Q: What surface of the target does this binder cover?

A: It covers a helical face of the exodeoxyribonuclease 7 small subunit from Actinomycetes, where aliphatic and aromatic side chains lie among charged ones.

Q: The target sequence is: MTEASEAAPRVAPVSTQPPQTPAASADPSIAALSYEQAREELGTVVRALESGSKGLEESLALWERGEALADHCQRWLDGARQRLDAARARTEDTAG

The starting design, an 81-residue minibinder, is: MSGASLTEEELQRQLNDLAYQRGALYFLKYAMRPGLTAEEVIELFREEYRDAPEEFEAFKRGARELGAEYARRMRAARAAQ

This is the structural model for those sequences.
Amino acid sequence: MTEASEAAPRVAPVSTQPPQTPAASADPSIAALSYEQAREELGTVVRALESGSKGLEESLALWERGEALADHCQRWLDGARQRLDAARARTEDTAG
Amino acid sequence: MSGASLTEEELQRQLNDLAYQRGALYFLKYAMRPGLTAEEVIELFREEYRDAPEEFEAFKRGARELGAEYARRMRAARAAQ
């Protein structure tokens, strides 16, 4: 019954920016991960959720962790893009 | 993998791969409640990816591939009951 009447969570999926709660909202175990480690764990979280063997509460916790891992990875990639763009701009400036 | 050493091609590949996993992740979220199909989840994110078409294609693949696997598992579980 309620599935069709629920408002779509259109504002929540990306939140466009991370919550700015310093350290306290950032899971220390995620903040310490390298990009490669976070990507690997994200894959593990997705596979665990796909198995369908978790209860509702555990699934929600895994989903929340997966989203935090994905945000961590996204921030890292955004930073890498900015460095790549800066390097390209320097190359163009020196081509004179 | 160092951000300073990534080529543009490798960076886009990493972005696409992450979007793929996000598609799978959000499918799993919404398949549990409110029971959306992969296509319905994809439509929720279309506008967000309007400026990143390669990433949106990967997002759609993630949602669709995991959605198909999930549906197969649910069908098998029902048949076993």
């Amino acid at each position: 019954m309620t599935e069709a009447s629920e408002a779509a969570p259109r504002v929540a999926p990306v939140s466009t920016q991370p919550p700015q709660t310093p350290a306290a909202s950032a899971d220390p175990s995620i903040a310490a991960l390298s990009y490669e480690q976070a990507r690997e764990e994200l894959g593990t979280v997705v596979r665990a959720l796909e198995s369908g063997s978790k209860g509702l509460e555990e699934s929600l916790a895994l989903w929340e962790r997966g989203e935090a891992l994905a945000d961590h990875c996204q921030r890292w990639l955004d930073g890498a893009r900015q460095r790549l763009d800066a390097a390209r701009a320097r190359t163009e400036d020196t081509a004179g | 993998m160092s951000g300073a050493s990534l080529t543009e091609e490798e960076l886009q590949r990493q972005l696409n791969d992450l979007a793929y996993q996000r598609g799978a992740l959000y499918f799993l979220k919404y398949a549990m409640r409110p029971g959306l199909t992969a296509e319905e989840v994809i439509e929720l994110f279309r506008e967000e990816y309007r400026d990143a078409p390669e990433e949106f294609e990967a997002f759609k693949r993630g949602a669709r591939e995991l959605g198909a696997e999930y549906a197969r598992r649910m069908r098998a579980a029902r048949a076993a009951q």

How do they fit together, and how are mutants compared?

A: The binder's first helix runs along that face, while its third helix reaches target E50. All structures, and all verdicts on whether binding strengthens, weakens or holds, come from computation rather than measurement. Each mutant is compared with the parent sequence, meaning the best design so far.

Q: What does L66->M do in the binder's third helix?

A: Predicted affinity rises, and M66 enters the parent sequence. Leucine and methionine both rest against target E50, so the contacts don't explain the gain. An unbranched, more flexible side chain may settle there more easily.

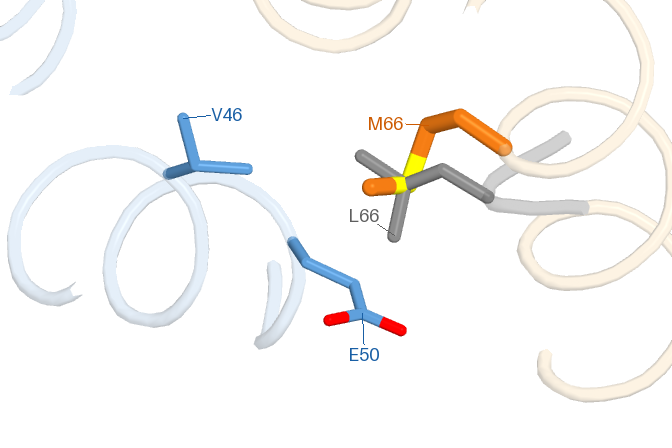
L66->M beside target V46 and E50, with the old side chain gray, the new one orange and target residues blue. Dashes in these pictures mark polar contacts in a single prediction; some don't hold up in repeat predictions, and the text doesn't count them.

Q: And L25->F, in the first helix?

A: Computed binding goes up, so F25 is carried forward too. Leucine touches target V46 and G66; phenylalanine keeps those contacts and extends to target V45, L49, W63 and E67. Glycine has no side chain, so target G66 plausibly leaves a hollow that the ring fills better. Binder L28 also gains contact with target V46, although binder L18 leaves target A70 and binder Y26 loses its hydrogen bond to target E67.

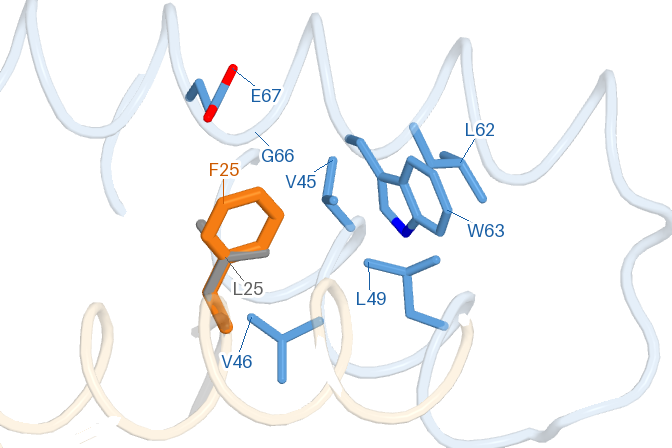
L25->F among target V45, V46, L49, W63, G66 and E67.

Q: How does L28->K fare, a turn further along?

A: This mutant is predicted to bind more weakly, and L28 stays. Leucine lies against target V46, L49 and E50. Lysine retains only L49, adding a hydrogen bond to its backbone. Elsewhere, binder Y26 regains its hydrogen bond to target E67, and binder E8 loses touch with target L84. The new polar contacts probably fail to repay the lost nonpolar packing.

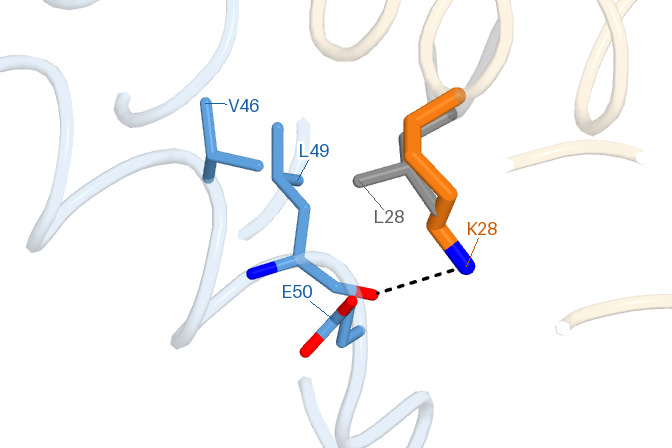
L28->K with target V46, L49 and E50.

Q: What happens with F25->Y?

A: Predicted affinity falls sharply, and the parent sequence keeps F25. Tyrosine holds most of the ring's contacts and hydrogen-bonds to the target backbone at W63 and E67, but loses target V45. Binder E8, Y26 and L28 also lose contact with target L84, E67 and V46, respectively. A likely reason is that the hydroxyl must shed water to enter a snug, nonpolar site, and shifts the ring as it does so. A mutant can gain hydrogen bonds and still lose overall.

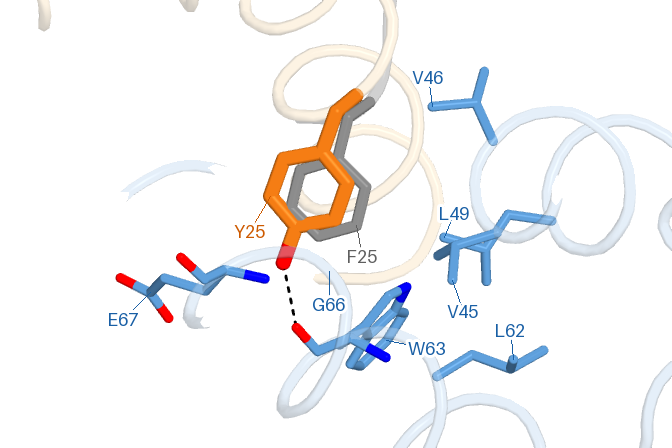
F25->Y surrounded by target V45, V46, L49, W63, G66 and E67.

Q: What about L15->F, earlier in the first helix?

A: Computed binding goes down, so the mutation is dropped. Leucine touches target L77, and phenylalanine reaches both L77 and R81, but binder L11 loses its own contact with target L77. The larger ring may be crowding its neighbor.

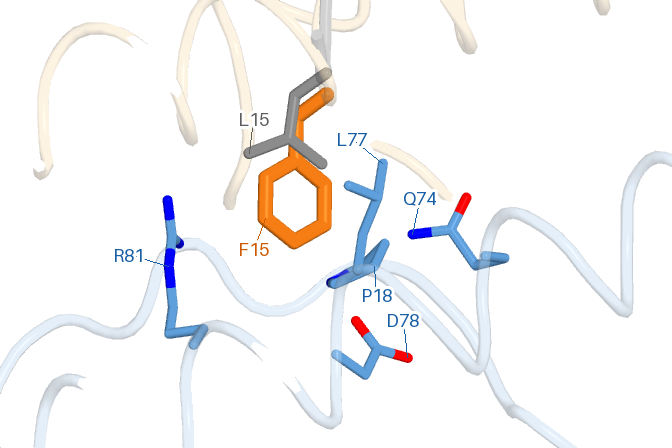
L15->F near target Q74, L77, D78 and R81.

Q: How does L18->V compare with the parent sequence?

A: It is predicted to bind much more weakly, and L18 is retained. From the middle of the first helix, leucine spans target R39, C73, Q74 and L77. Valine, a carbon shorter, reaches only C73 and L77. Binder Q21 also loses its hydrogen bond to target R39, though binder Y26 gains one to target E67. Leucine's reach seems necessary to bridge the target helices, and valine's lower helix propensity may add to the cost.

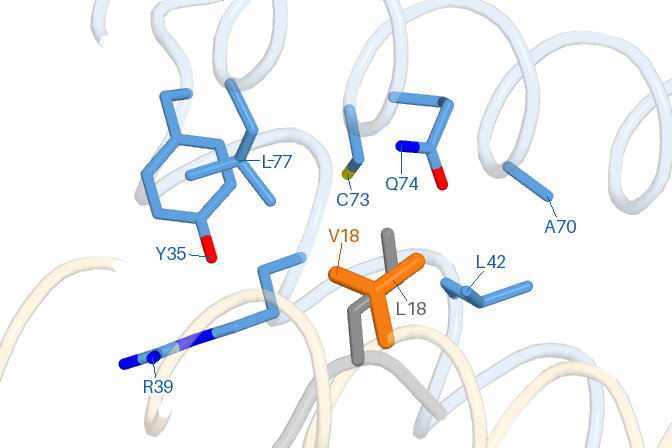
L18->V facing target R39, C73, Q74 and L77.

Q: In the third helix, what does E69->R do?

A: Predicted affinity rises, and R69 joins M66 and F25 in the parent sequence. Glutamate places a negative charge close to target E50, whereas arginine forms a salt bridge with it. Turning repulsion into attraction is the likely source of the gain.

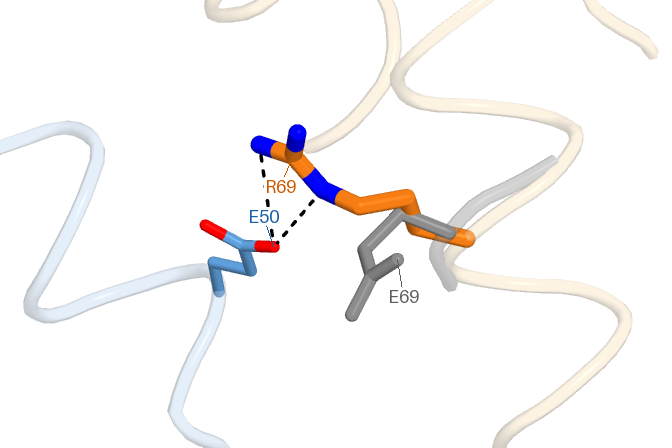
E69->R opposite target E50.

Q: Back at binder position 15, what comes of L15->V?

A: Computed binding is about the same, so L15 remains. Valine still touches target L77, though binder Q14 no longer does. Taken with the phenylalanine mutant, this suggests that the position accepts a smaller aliphatic group more readily than a bulky ring.

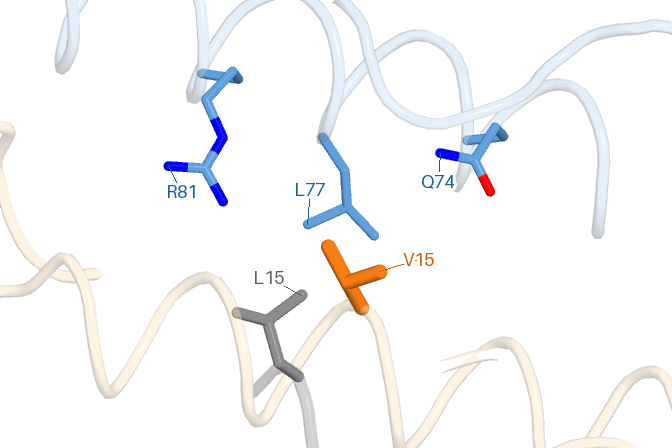
L15->V alongside target Q74, L77 and R81.

Q: And M32->T, at the far end of the first helix?

A: Predicted affinity holds steady, and the mutation is not kept. Methionine leans on target W63, while the shorter threonine only grazes it. That contact appears to contribute little.

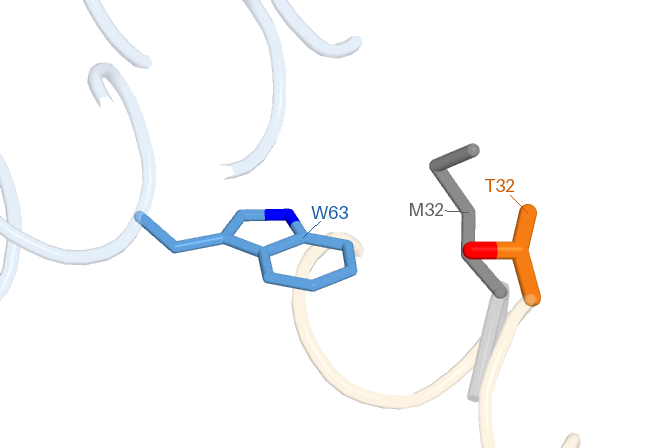
M32->T next to target W63.

Q: What does M32->F give?

A: There is again no clear change in computed binding, and M32 stays. Phenylalanine keeps target W63 and adds target L56. Since neither less contact nor more makes a difference, this position probably lies outside the core of the interface.

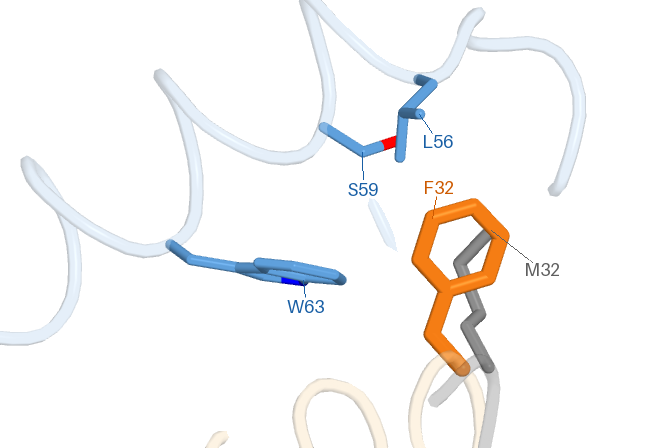
M32->F with target L56, S59 and W63.

Q: How about Q14->W, in the first helix?

A: The mutant is predicted to bind about as tightly as the parent sequence, which stands. Glutamine hydrogen-bonds to target Y35 and R39 and touches L77. Tryptophan gives up those bonds and lies against target Y35, W76 and L77. Target R39 meanwhile leaves binder L18, meets binder Q21 and forms a salt bridge with binder D17. The gains and losses may cancel.

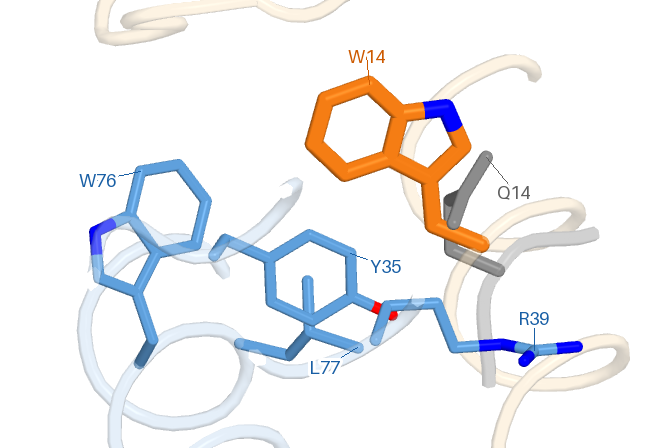
Q14->W among target Y35, R39, W76 and L77.

Q: And Q14->Y?

A: Computed binding stays level, so Q14 remains. Tyrosine replaces glutamine's hydrogen bonds with ring contact to target Y35, and still touches target L77. Target R39 changes partners just as it does with tryptophan, suggesting a similar trade.

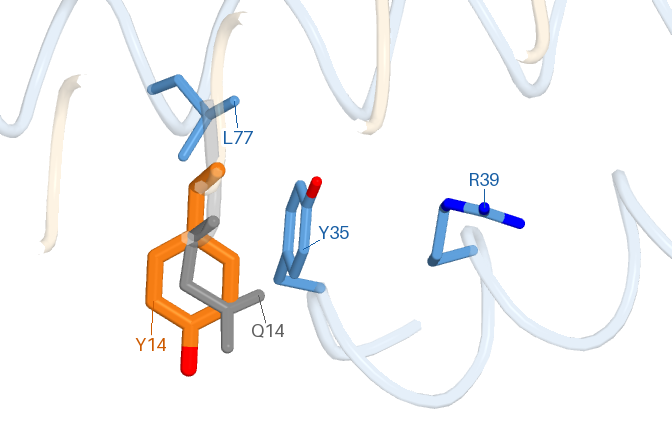
Q14->Y beside target Y35, R39 and L77.

Q: What is the result of Q14->N?

A: Predicted affinity is essentially unchanged, and asparagine is not adopted. The shorter amide touches target L77 but lacks glutamine's hydrogen bonds, and binder L18 loses target R39. No new contact compensates, so those bonds seem to be worth little, perhaps because water can satisfy the same groups.

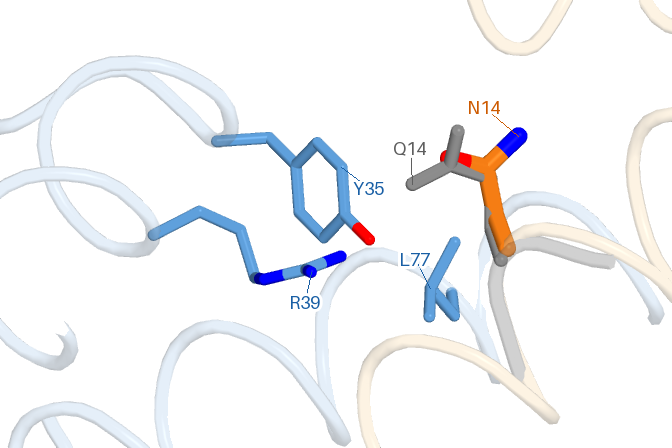
Q14->N near target Y35, R39 and L77.

Q: What does D17->A do, one turn along?

A: It leaves computed binding about where it was, and D17 stays. In the parent sequence, aspartate only brushes target R39, and alanine does likewise. Binder Q21 gains a hydrogen bond to that arginine's backbone, while binder L18 loses contact with the residue. The negative charge appears dispensable.

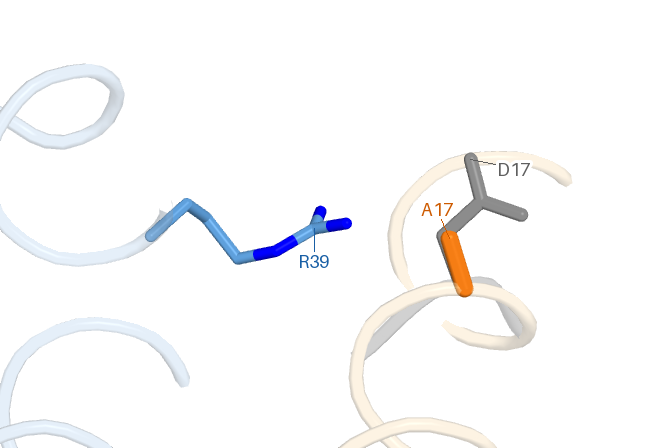
D17->A by target R39, with the old binder laid onto the new pose.

Q: Returning to the third helix, how does M66->Q fare?

A: Predicted affinity is comparable, and the parent sequence keeps M66. Glutamine sits against target E50 as methionine does, although binder F25 loses target V46. Both side chains are unbranched and similar in length, so shape may matter more here than hydrophobicity.

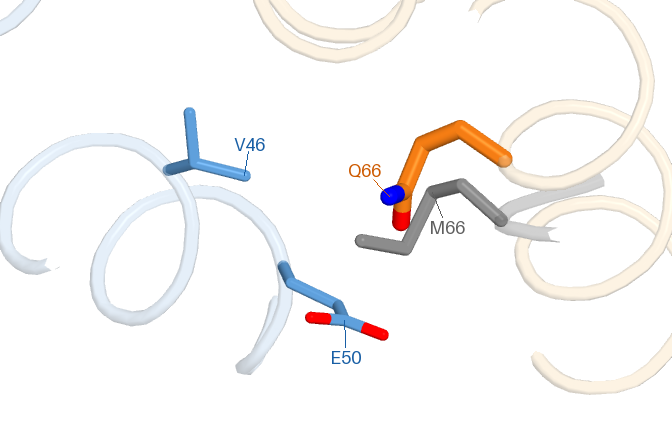
M66->Q with target V46 and E50.

Q: What about L6->F, in the loop before the first helix?

A: Computed binding hardly moves, so L6 is retained. Either side chain rests on target W76, and in the mutant binder Q14 also settles against target Y35. An aromatic partner for that tryptophan offers no evident advantage.

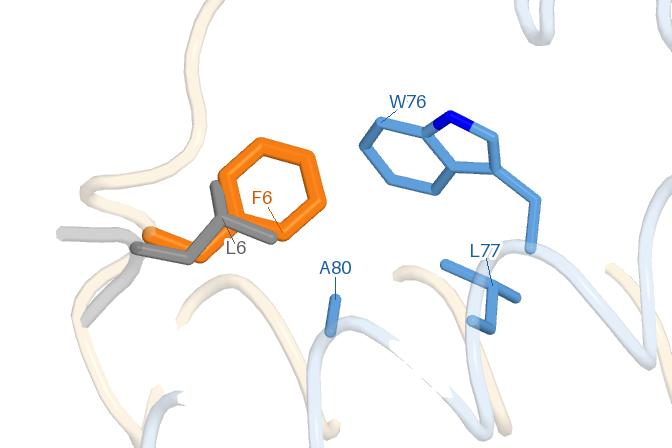
L6->F near target W76, L77 and A80.

Q: And Q14->V?

A: This mutant is predicted to bind much like the parent sequence and is not carried forward. Valine touches target Y35 and L77 without glutamine's hydrogen bonds. Target R39 again trades binder L18 for D17 and Q21, and binder R22 loses target A70. Position 14 thus seems to tolerate small, large, polar and nonpolar residues.

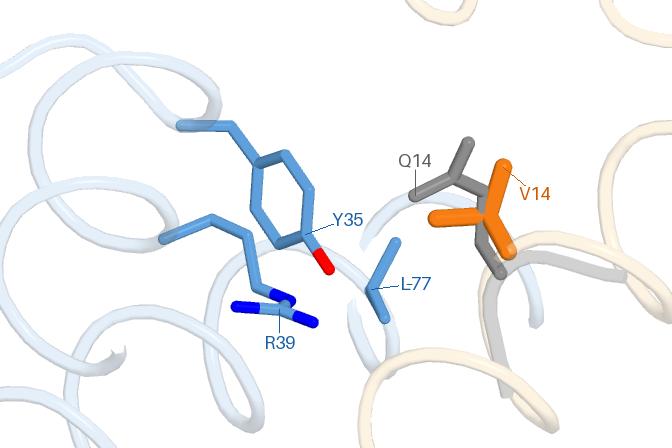
Q14->V alongside target Y35, R39 and L77.

Q: Which design is best overall?

A: The one carrying L25->F/L66->M/E69->R, which is predicted to bind far more tightly than the start, with a confidently modelled interface. Its sequence is: MSGASLTEEELQRQLNDLAYQRGAFYFLKYAMRPGLTAEEVIELFREEYRDAPEEFEAFKRGAREMGARYARRMRAARAAQ

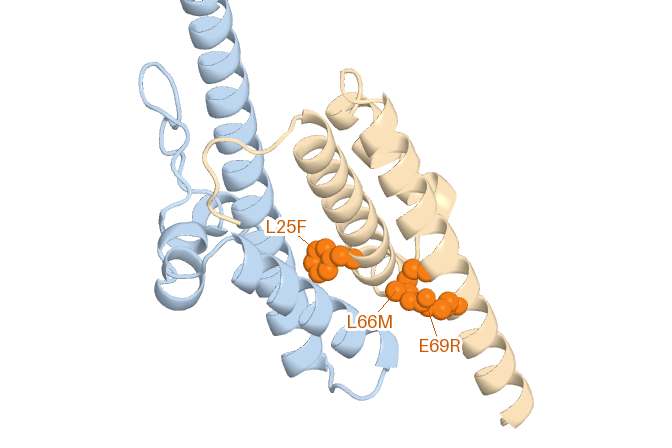
The whole final complex, with the target pale blue, the binder pale orange and the side chains of L25->F/L66->M/E69->R as orange spheres.

Q: So what does this target want from a binder?

A: The predictions favor a closely fitted nonpolar stripe on the binder's first helix: phenylalanine at 25 among target V45, V46, L49, W63 and G66, leucine at 18 reaching target C73, Q74 and L77, and leucine at 28 against target V46 and L49. A modest aliphatic residue suffices at binder position 15. On the third helix, facing target E50, they favor a positive charge at 69 and a flexible, unbranched side chain at 66.

Binder positions 6, 14, 17 and 32 tolerate the substitutions tried. The predictions argue against a ring hydroxyl at 25, a shorter branched residue at 18, lysine at 28, a bulky ring at 15 and a negative charge at 69.